# Fitting a minibinder around a tryptophan of EngB

A tryptophan presents its broad, flat ring from a strand of EngB, a probable GTP-binding protein from Rhodopseudomonas palustris. That protein is our target, and the binder is a helical miniprotein of 65 residues. Every structure and effect on binding described here is computed, not measured.

Target sequence: MTDAINPTLIERGRKVFAGDWHFIWASPSIETLPPMAGIEVAFAGRSNVGKSSLINALTGRNALARTSNTPGRTQELIFFDGPTDAGLRLVDMPGYGYAAASKAKVASWTSLIHKFLQGRATLARVYVLIDGRHGLKDVDLDILKTLDKSAVSYQIVFTKADQVKAAELEQRIAATKTVLAKHPAAFPELLMTSSRTGAGMPELRAAMIRLLDERGA

Starting binder: MKSAREELIEALVEAFLKETGFTREQLEAHFSSLSDEELAEFVEVQAEYISMSEVAEVFKKFKRR

Predicted starting complex, target first:
Amino acid sequence: MTDAINPTLIERGRKVFAGDWHFIWASPSIETLPPMAGIEVAFAGRSNVGKSSLINALTGRNALARTSNTPGRTQELIFFDGPTDAGLRLVDMPGYGYAAASKAKVASWTSLIHKFLQGRATLARVYVLIDGRHGLKDVDLDILKTLDKSAVSYQIVFTKADQVKAAELEQRIAATKTVLAKHPAAFPELLMTSSRTGAGMPELRAAMIRLLDERGA
Amino acid sequence: MKSAREELIEALVEAFLKETGFTREQLEAHFSSLSDEELAEFVEVQAEYISMSEVAEVFKKFKRR
């Protein structure tokens, strides 16, 4: 298997994500995470990167994940389970780099995220969402350092790829790969997505199915 | 005699026992450890994602005190 474009993985991803995806729990602290079960993947990104839209497009749901319009409100890890027997759980991490957040809320966010990353054996990968129009920002690099130190595998997912010319996107991918070469926990392949058009969703689903096969076989 | 807080905790335990994989004892310990403010915030956050109709009347009593 050479990449996530395997047709069998694509079709299995389509079936799993067409099933019933539903909210189970919003955790305000590491002490109240749901018992570990199956394989978890998490989504991280700056506020307004399109994380909620991506999760909703991924699962075919209209409003499974919510975009907060209240600055600094969302500090919880939000857990969603998939269909019975899929063995896959999605975790929506609080947005980072939100300029209006108070110092106390930023410190609480950092503590929660650090403990989650270090303490959760079922967490197989963090999908770090980057706005395709802008590329990596300094705050993103800080998050990648945290993931590297925690030895948690992560993969970069460009969002809003439909708003970037193909040549510009290719240059941004190459530049990003150069940066990631210095990051030991980074998965080497990038994903390009648009929640508006659906582009890249089959590939993202397939990547998660591959993780299930590698972890749960 | 059960307080409004105790009634709320019991309702929350029942609401989350089936879906989360927690034991009853774990949910009871968690909710009991929260301040009144934290407990109210917990309910309000969950209600953004799922119907909390089963706890609504008890939650109203809890908030009024």

The tryptophan is the target's W25, and binder residues F16, T20, F22, L27, H30, F31 and F42 gather around it. The binder's third helix continues past target A26 toward R66, R73 and E76. Each candidate is made from the best design so far and compared with it.

## Along the tryptophan's strand

The first candidate combines F22R and F42K. Both binder phenylalanines rest against target W25, F42 from helix 3 and F22 from a loop that also meets target L33, P34 and P35. Scoring places the pair far below the starting design in predicted binding. No reliable pose emerges. Charged, flexible chains are probably poor substitutes for rings on this nonpolar patch, though neither edit can be blamed individually.

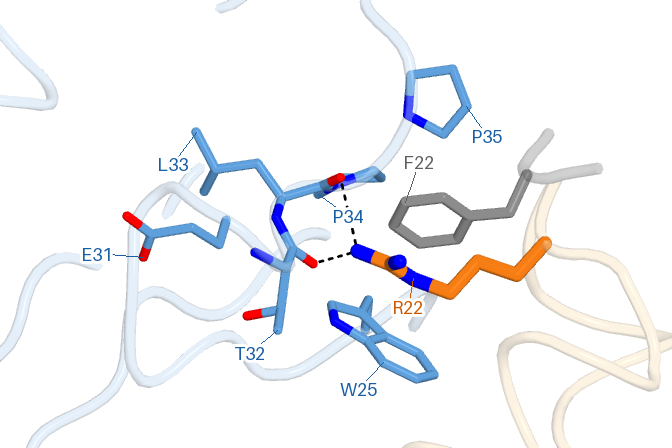
F22R near target W25, L33, P34 and P35, with the old side chain in gray, the new one in orange and target residues in blue. The close-ups each come from a single predicted structure, whose polar contacts are dashed; only those that persist from model to model count as bonds in the text.

Q46E changes a helix 3 glutamine that touches target A26 and hydrogen-bonds to its backbone. The predicted outcome for engagement of the target is a large loss, and the binder cannot be placed with confidence. Glutamate lacks the amide's hydrogen-bond donor and brings a charge, which is probably costly so close to the strand.

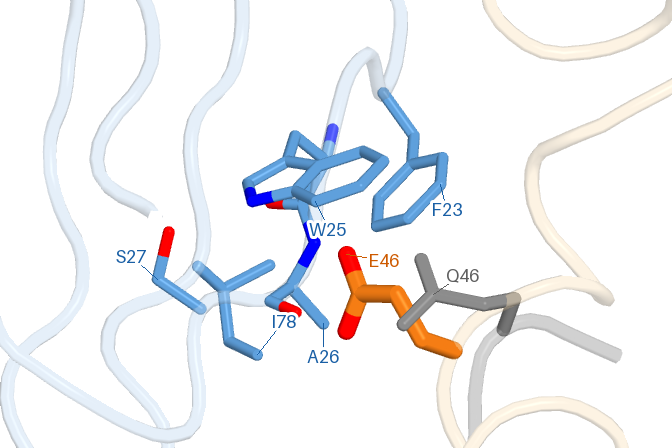
Q46E laid onto the earlier design's pose, beside target F23, W25 and A26.

Next come E19Q and F42H together. Binder E19, in helix 1, only grazes target H22, I24 and D81, while binder F42 leans on the tryptophan. Predicted affinity is roughly maintained, so the starting design stays. Q19 touches target I24 and hydrogen-bonds to the backbone there and at F23, and H42 meets target W25 and P28. The added contacts bring no clear benefit, though the edits could be offsetting each other.

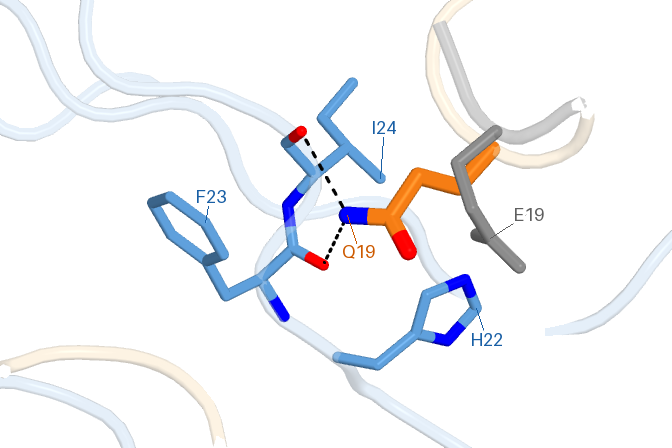
E19Q beside target H22, F23 and I24.

F31E and E48L alter separate parts of the interface. Binder F31, in helix 2, contacts target W25, and E48, in helix 3, makes a salt bridge with target R73 and a backbone hydrogen bond with R66. The calculation puts this candidate far below the starting design, with no trustworthy pose. A carboxylate beside the tryptophan is a plausible cause, but the pair does not isolate it.

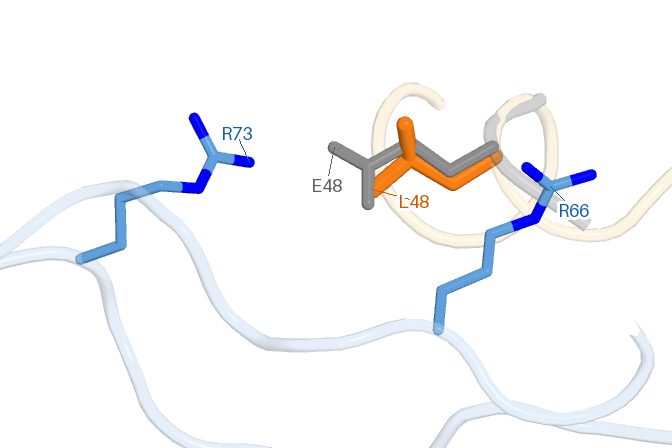
E48L with target R66 and R73.

Q46N shortens the binder glutamine that hydrogen-bonds to target A26 by one carbon. The modelled result is a large improvement, making this the best design so far. N46 keeps the hydrogen bond, and the pose shifts. Binder T20 and F22 now reach target I24, and binder L34 meets target E31, while some contacts lapse, including that of T20 with target W25. The shorter amide may let the whole binder settle more comfortably.

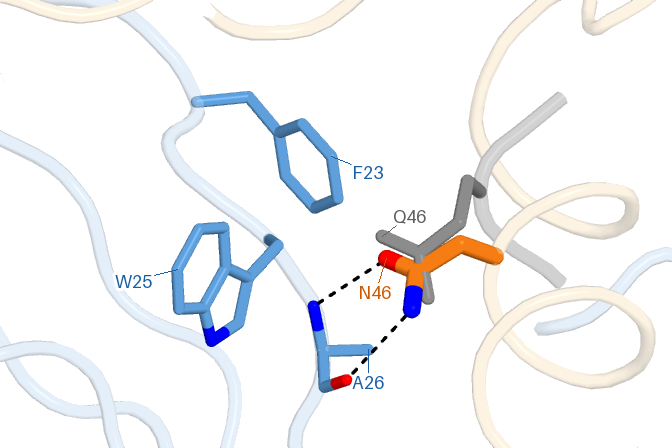
Q46N beside target F23, W25 and A26.

## The rim and beyond

With N46 carried forward, E38D shortens a helix 3 glutamate that touches the similarly charged target E31. Computed affinity stays about the same, and the edit is not kept. D38 no longer touches that glutamate but remains nearby, so any repulsion probably persists.

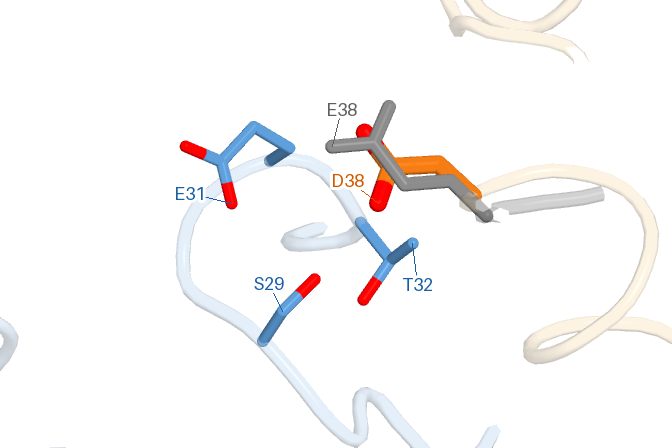
E38D near target S29, E31 and T32.

F59Y adds a hydroxyl to a ring in the binder's fourth helix that has no lasting contact with the target. Its predicted binding comes out level with the best design so far, and F59 stays. The tyrosine makes no lasting contact either, which likely explains the tie, although binder F22 loses touch with target W25.

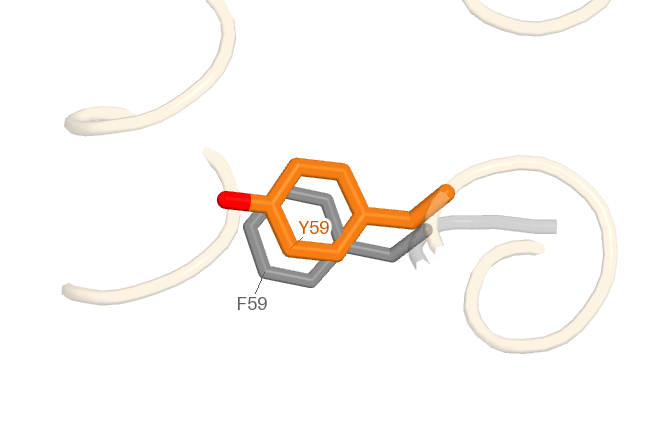
F59Y, with no target residue close enough to be drawn.

## Facing the target's E31 and T32

L34M edits a binder loop leucine that lies against target E31 and T32. The predicted effect on engagement is a large loss. M34 touches only T32, while binder H30 gains a hydrogen bond to the backbone of target L33 and a contact with P34. The histidine's changed contacts hint that binder positions 30 and 34 influence each other's fit.

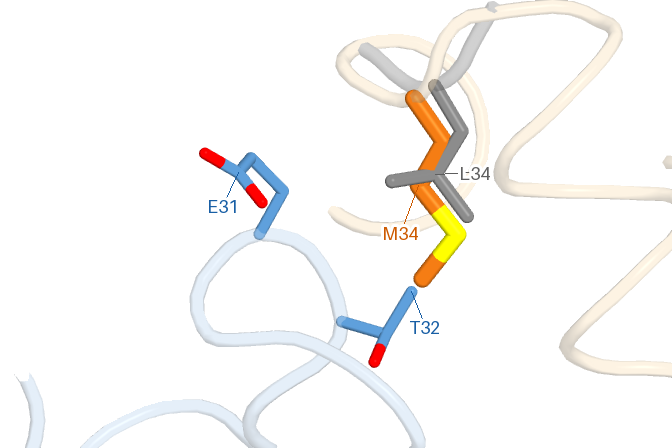
L34M beside target E31 and T32.

L34A cuts the same leucine back to a methyl group. Expected affinity falls sharply relative to the best design so far. A34 has no stable hold on the target, and binder H30 again bonds to the backbone of target L33. Alanine seems too short to reach, and the new hydrogen bond apparently does not compensate.

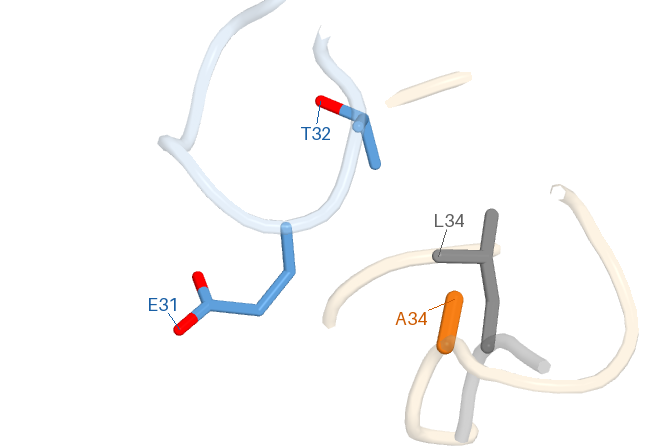
L34A beside target E31 and T32.

Another candidate pairs L34Q, at that leucine, with E41D, at a helix 3 glutamate touching target P28. Scoring predicts binding far below that of the best design so far. Q34 hydrogen-bonds to the backbone of target E31 and D41 still meets P28, but binder F22 leaves target I24 and binder F42 leaves target T32. A polar bond may be a poor trade for leucine's packing, although E41D could share the blame.

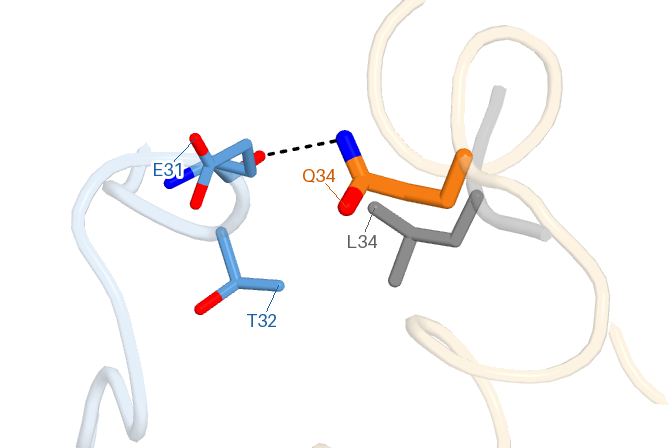
L34Q beside target E31 and T32.

## The third helix and its flanking loops

N46E and I50D replace the binder's amide at target A26 and a loop isoleucine resting on target F23. The computed outcome is a large loss, with no dependable pose. This echoes the earlier glutamate at position 46, though an aspartate against a phenyl ring is probably unfavorable too.

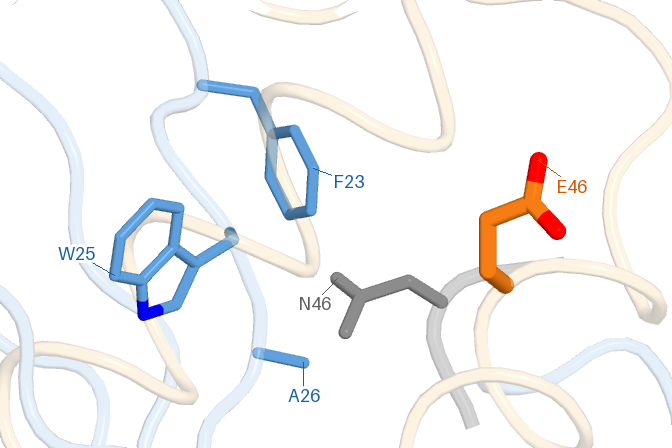
N46E laid onto the earlier design's pose, beside target F23, W25 and A26.

L34M now appears with E48L. In the best design so far, binder L34 touches target E31 and T32, and binder E48 has a salt bridge to target R73 and a backbone hydrogen bond with N69. Predicted affinity drops steeply. M34 keeps only T32, and L48 merely brushes target R66, S68 and R73. Since L34M alone already fares badly, this says little about position 48.

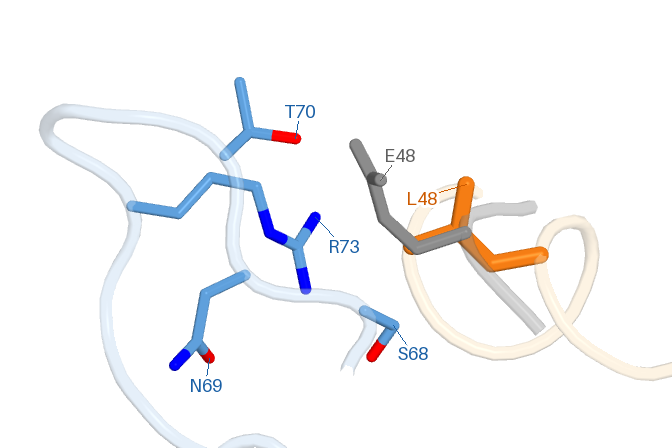
E48L near target S68, N69, T70 and R73.

F42I and Y49W change two aromatics on helix 3. Binder F42 contacts target W25 and T32, while Y49 nestles among target F23, A26, R66, E76 and I78, with hydrogen bonds to E76 and, through backbone, R66. The pair scores far below the best design so far in modelled binding, and no convincing pose is found. Tryptophan may be too bulky for the tyrosine's niche, or isoleucine may lack the flat face that suits position 42.

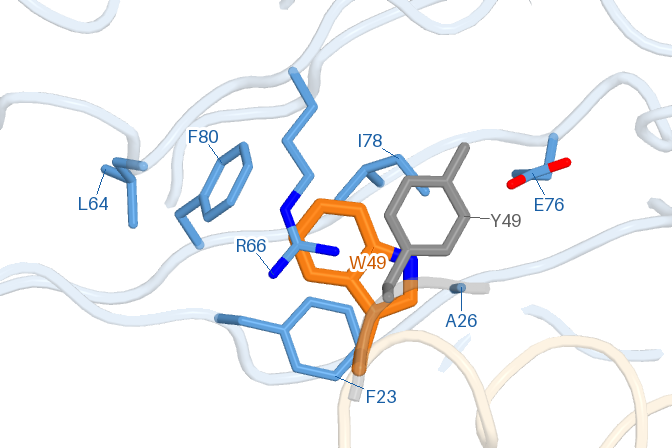
Y49W among target F23, A26, R66, E76 and I78.

## The two ends of the interface

H30T and L34M come together next. Binder H30, in helix 2, touches target W25 and T32, and binder L34 touches target E31 and T32. The predicted outcome is an improvement, and both edits join N46 in the best design so far.

T30 sits against target W25 and P35, and M34 against T32. Binder Q26 also reaches target P35, and binder F22 reaches target R89. Because L34M alone is a large loss, H30T is what turns the result around, perhaps because a smaller side chain lets helix 2 settle against the proline. Whether threonine would also help alongside leucine is untested.

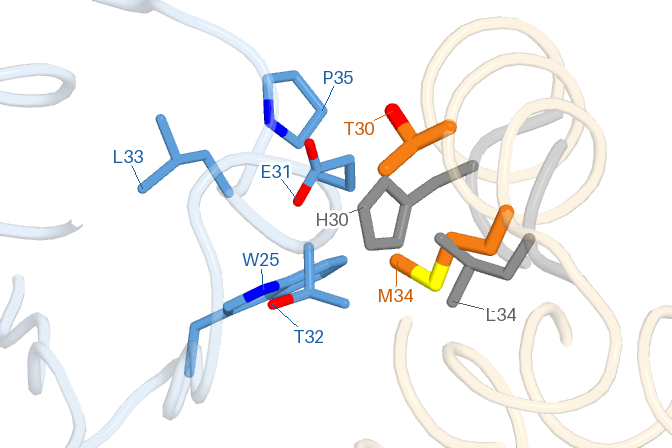
H30T and L34M with target W25, E31, T32, L33 and P35.

M34Q swaps the binder's new methionine, which lies on target T32, for a polar chain of similar length. Modelled affinity decreases greatly, so M34 stays. Q34 still touches T32 and hydrogen-bonds to the backbone of target E31, but binder T30 loses target P35 and binder T20 loses target I24. Satisfying the amide may draw the binder away from better packing elsewhere.

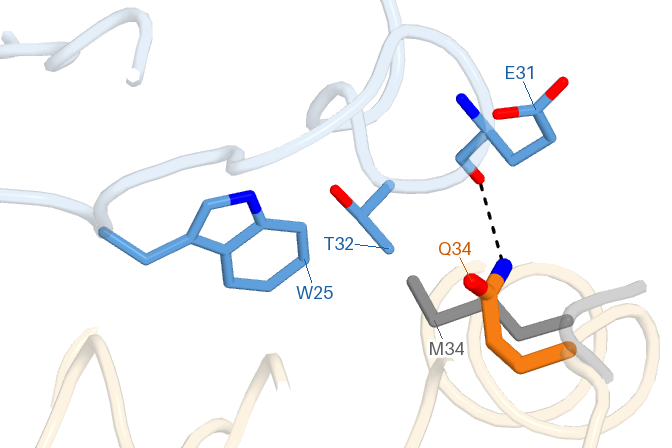
M34Q near target W25, E31 and T32.

E48W replaces the binder glutamate that forms a salt bridge with target R73 and a backbone hydrogen bond with R66, close to the negative E76. The prediction places it level with the best design so far, and E48 is retained. W48 only skims target R66. The salt bridge thus looks dispensable, possibly because removing the charge also relieves repulsion from target E76.

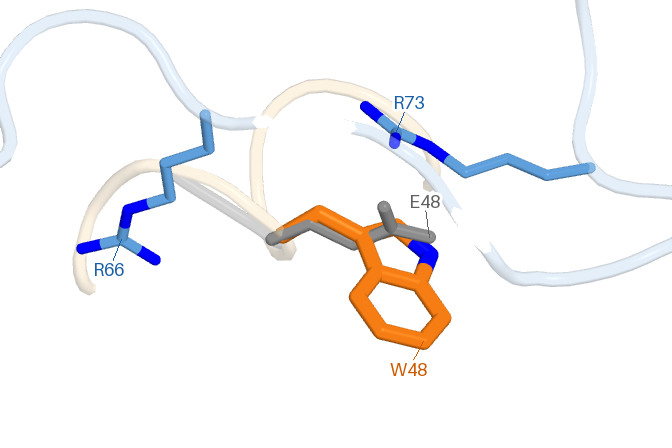
E48W with target R66 and R73.

S33R puts a long, positive side chain in place of a helix 2 serine that has no persistent target contact. The computed result for engagement is an improvement, and the edit is kept. R33 makes no persistent contact either, so the contacts do not explain the gain. Longer-range attraction to target E31 is one possibility.

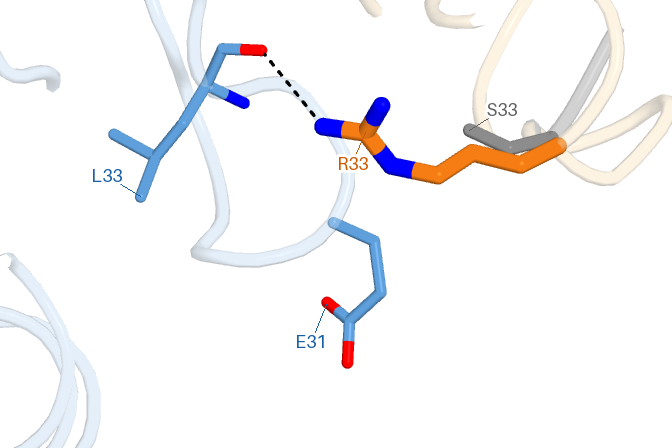
S33R near target E31 and L33.

## The whole interface

The best design overall carries H30T, S33R, L34M and Q46N. Its modelled interface is confident, and its predicted binding is far better than that of the starting design.

Final binder: MKSAREELIEALVEAFLKETGFTREQLEATFSRMSDEELAEFVEVNAEYISMSEVAEVFKKFKRR

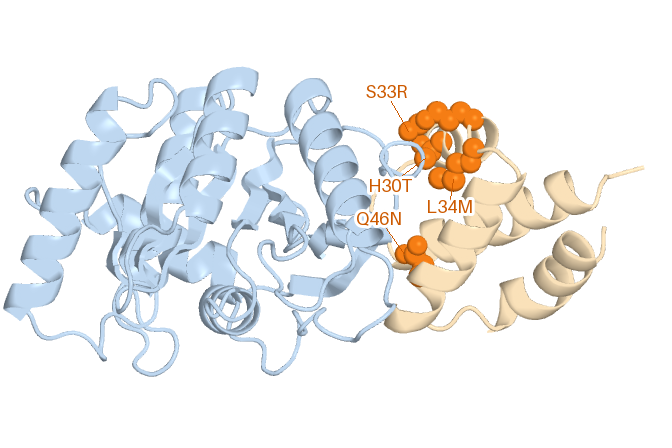
The final complex, with the target in pale blue, the binder in pale orange and side chains that differ from the start as orange spheres.

The predictions favor a largely nonpolar cradle for target W25, formed by binder F16, F22, L27, T30, F31 and F42. Both candidates that put charges into it fare much worse, though each carries a pair of edits. At binder position 46, they favor a short, neutral amide bonded to the backbone of target A26: asparagine does far better than glutamine, and glutamate far worse.

Binder positions 30 and 34 are best chosen together. Opposite target T32, the predictions prefer a sizeable nonpolar chain at 34, leucine with H30 or, better, methionine with T30, and they disfavor alanine and glutamine. Binder Y49 and I50 cover the patch around target F23 and look worth preserving, although that evidence also comes from paired edits.

There is more freedom at binder positions 38, 48 and 59, each of which accepts a substitution with little predicted change, and arginine is favored over serine at 33. What the predictions discourage is adding charge against the target's aromatic patch, or gaining a hydrogen bond at the expense of packing.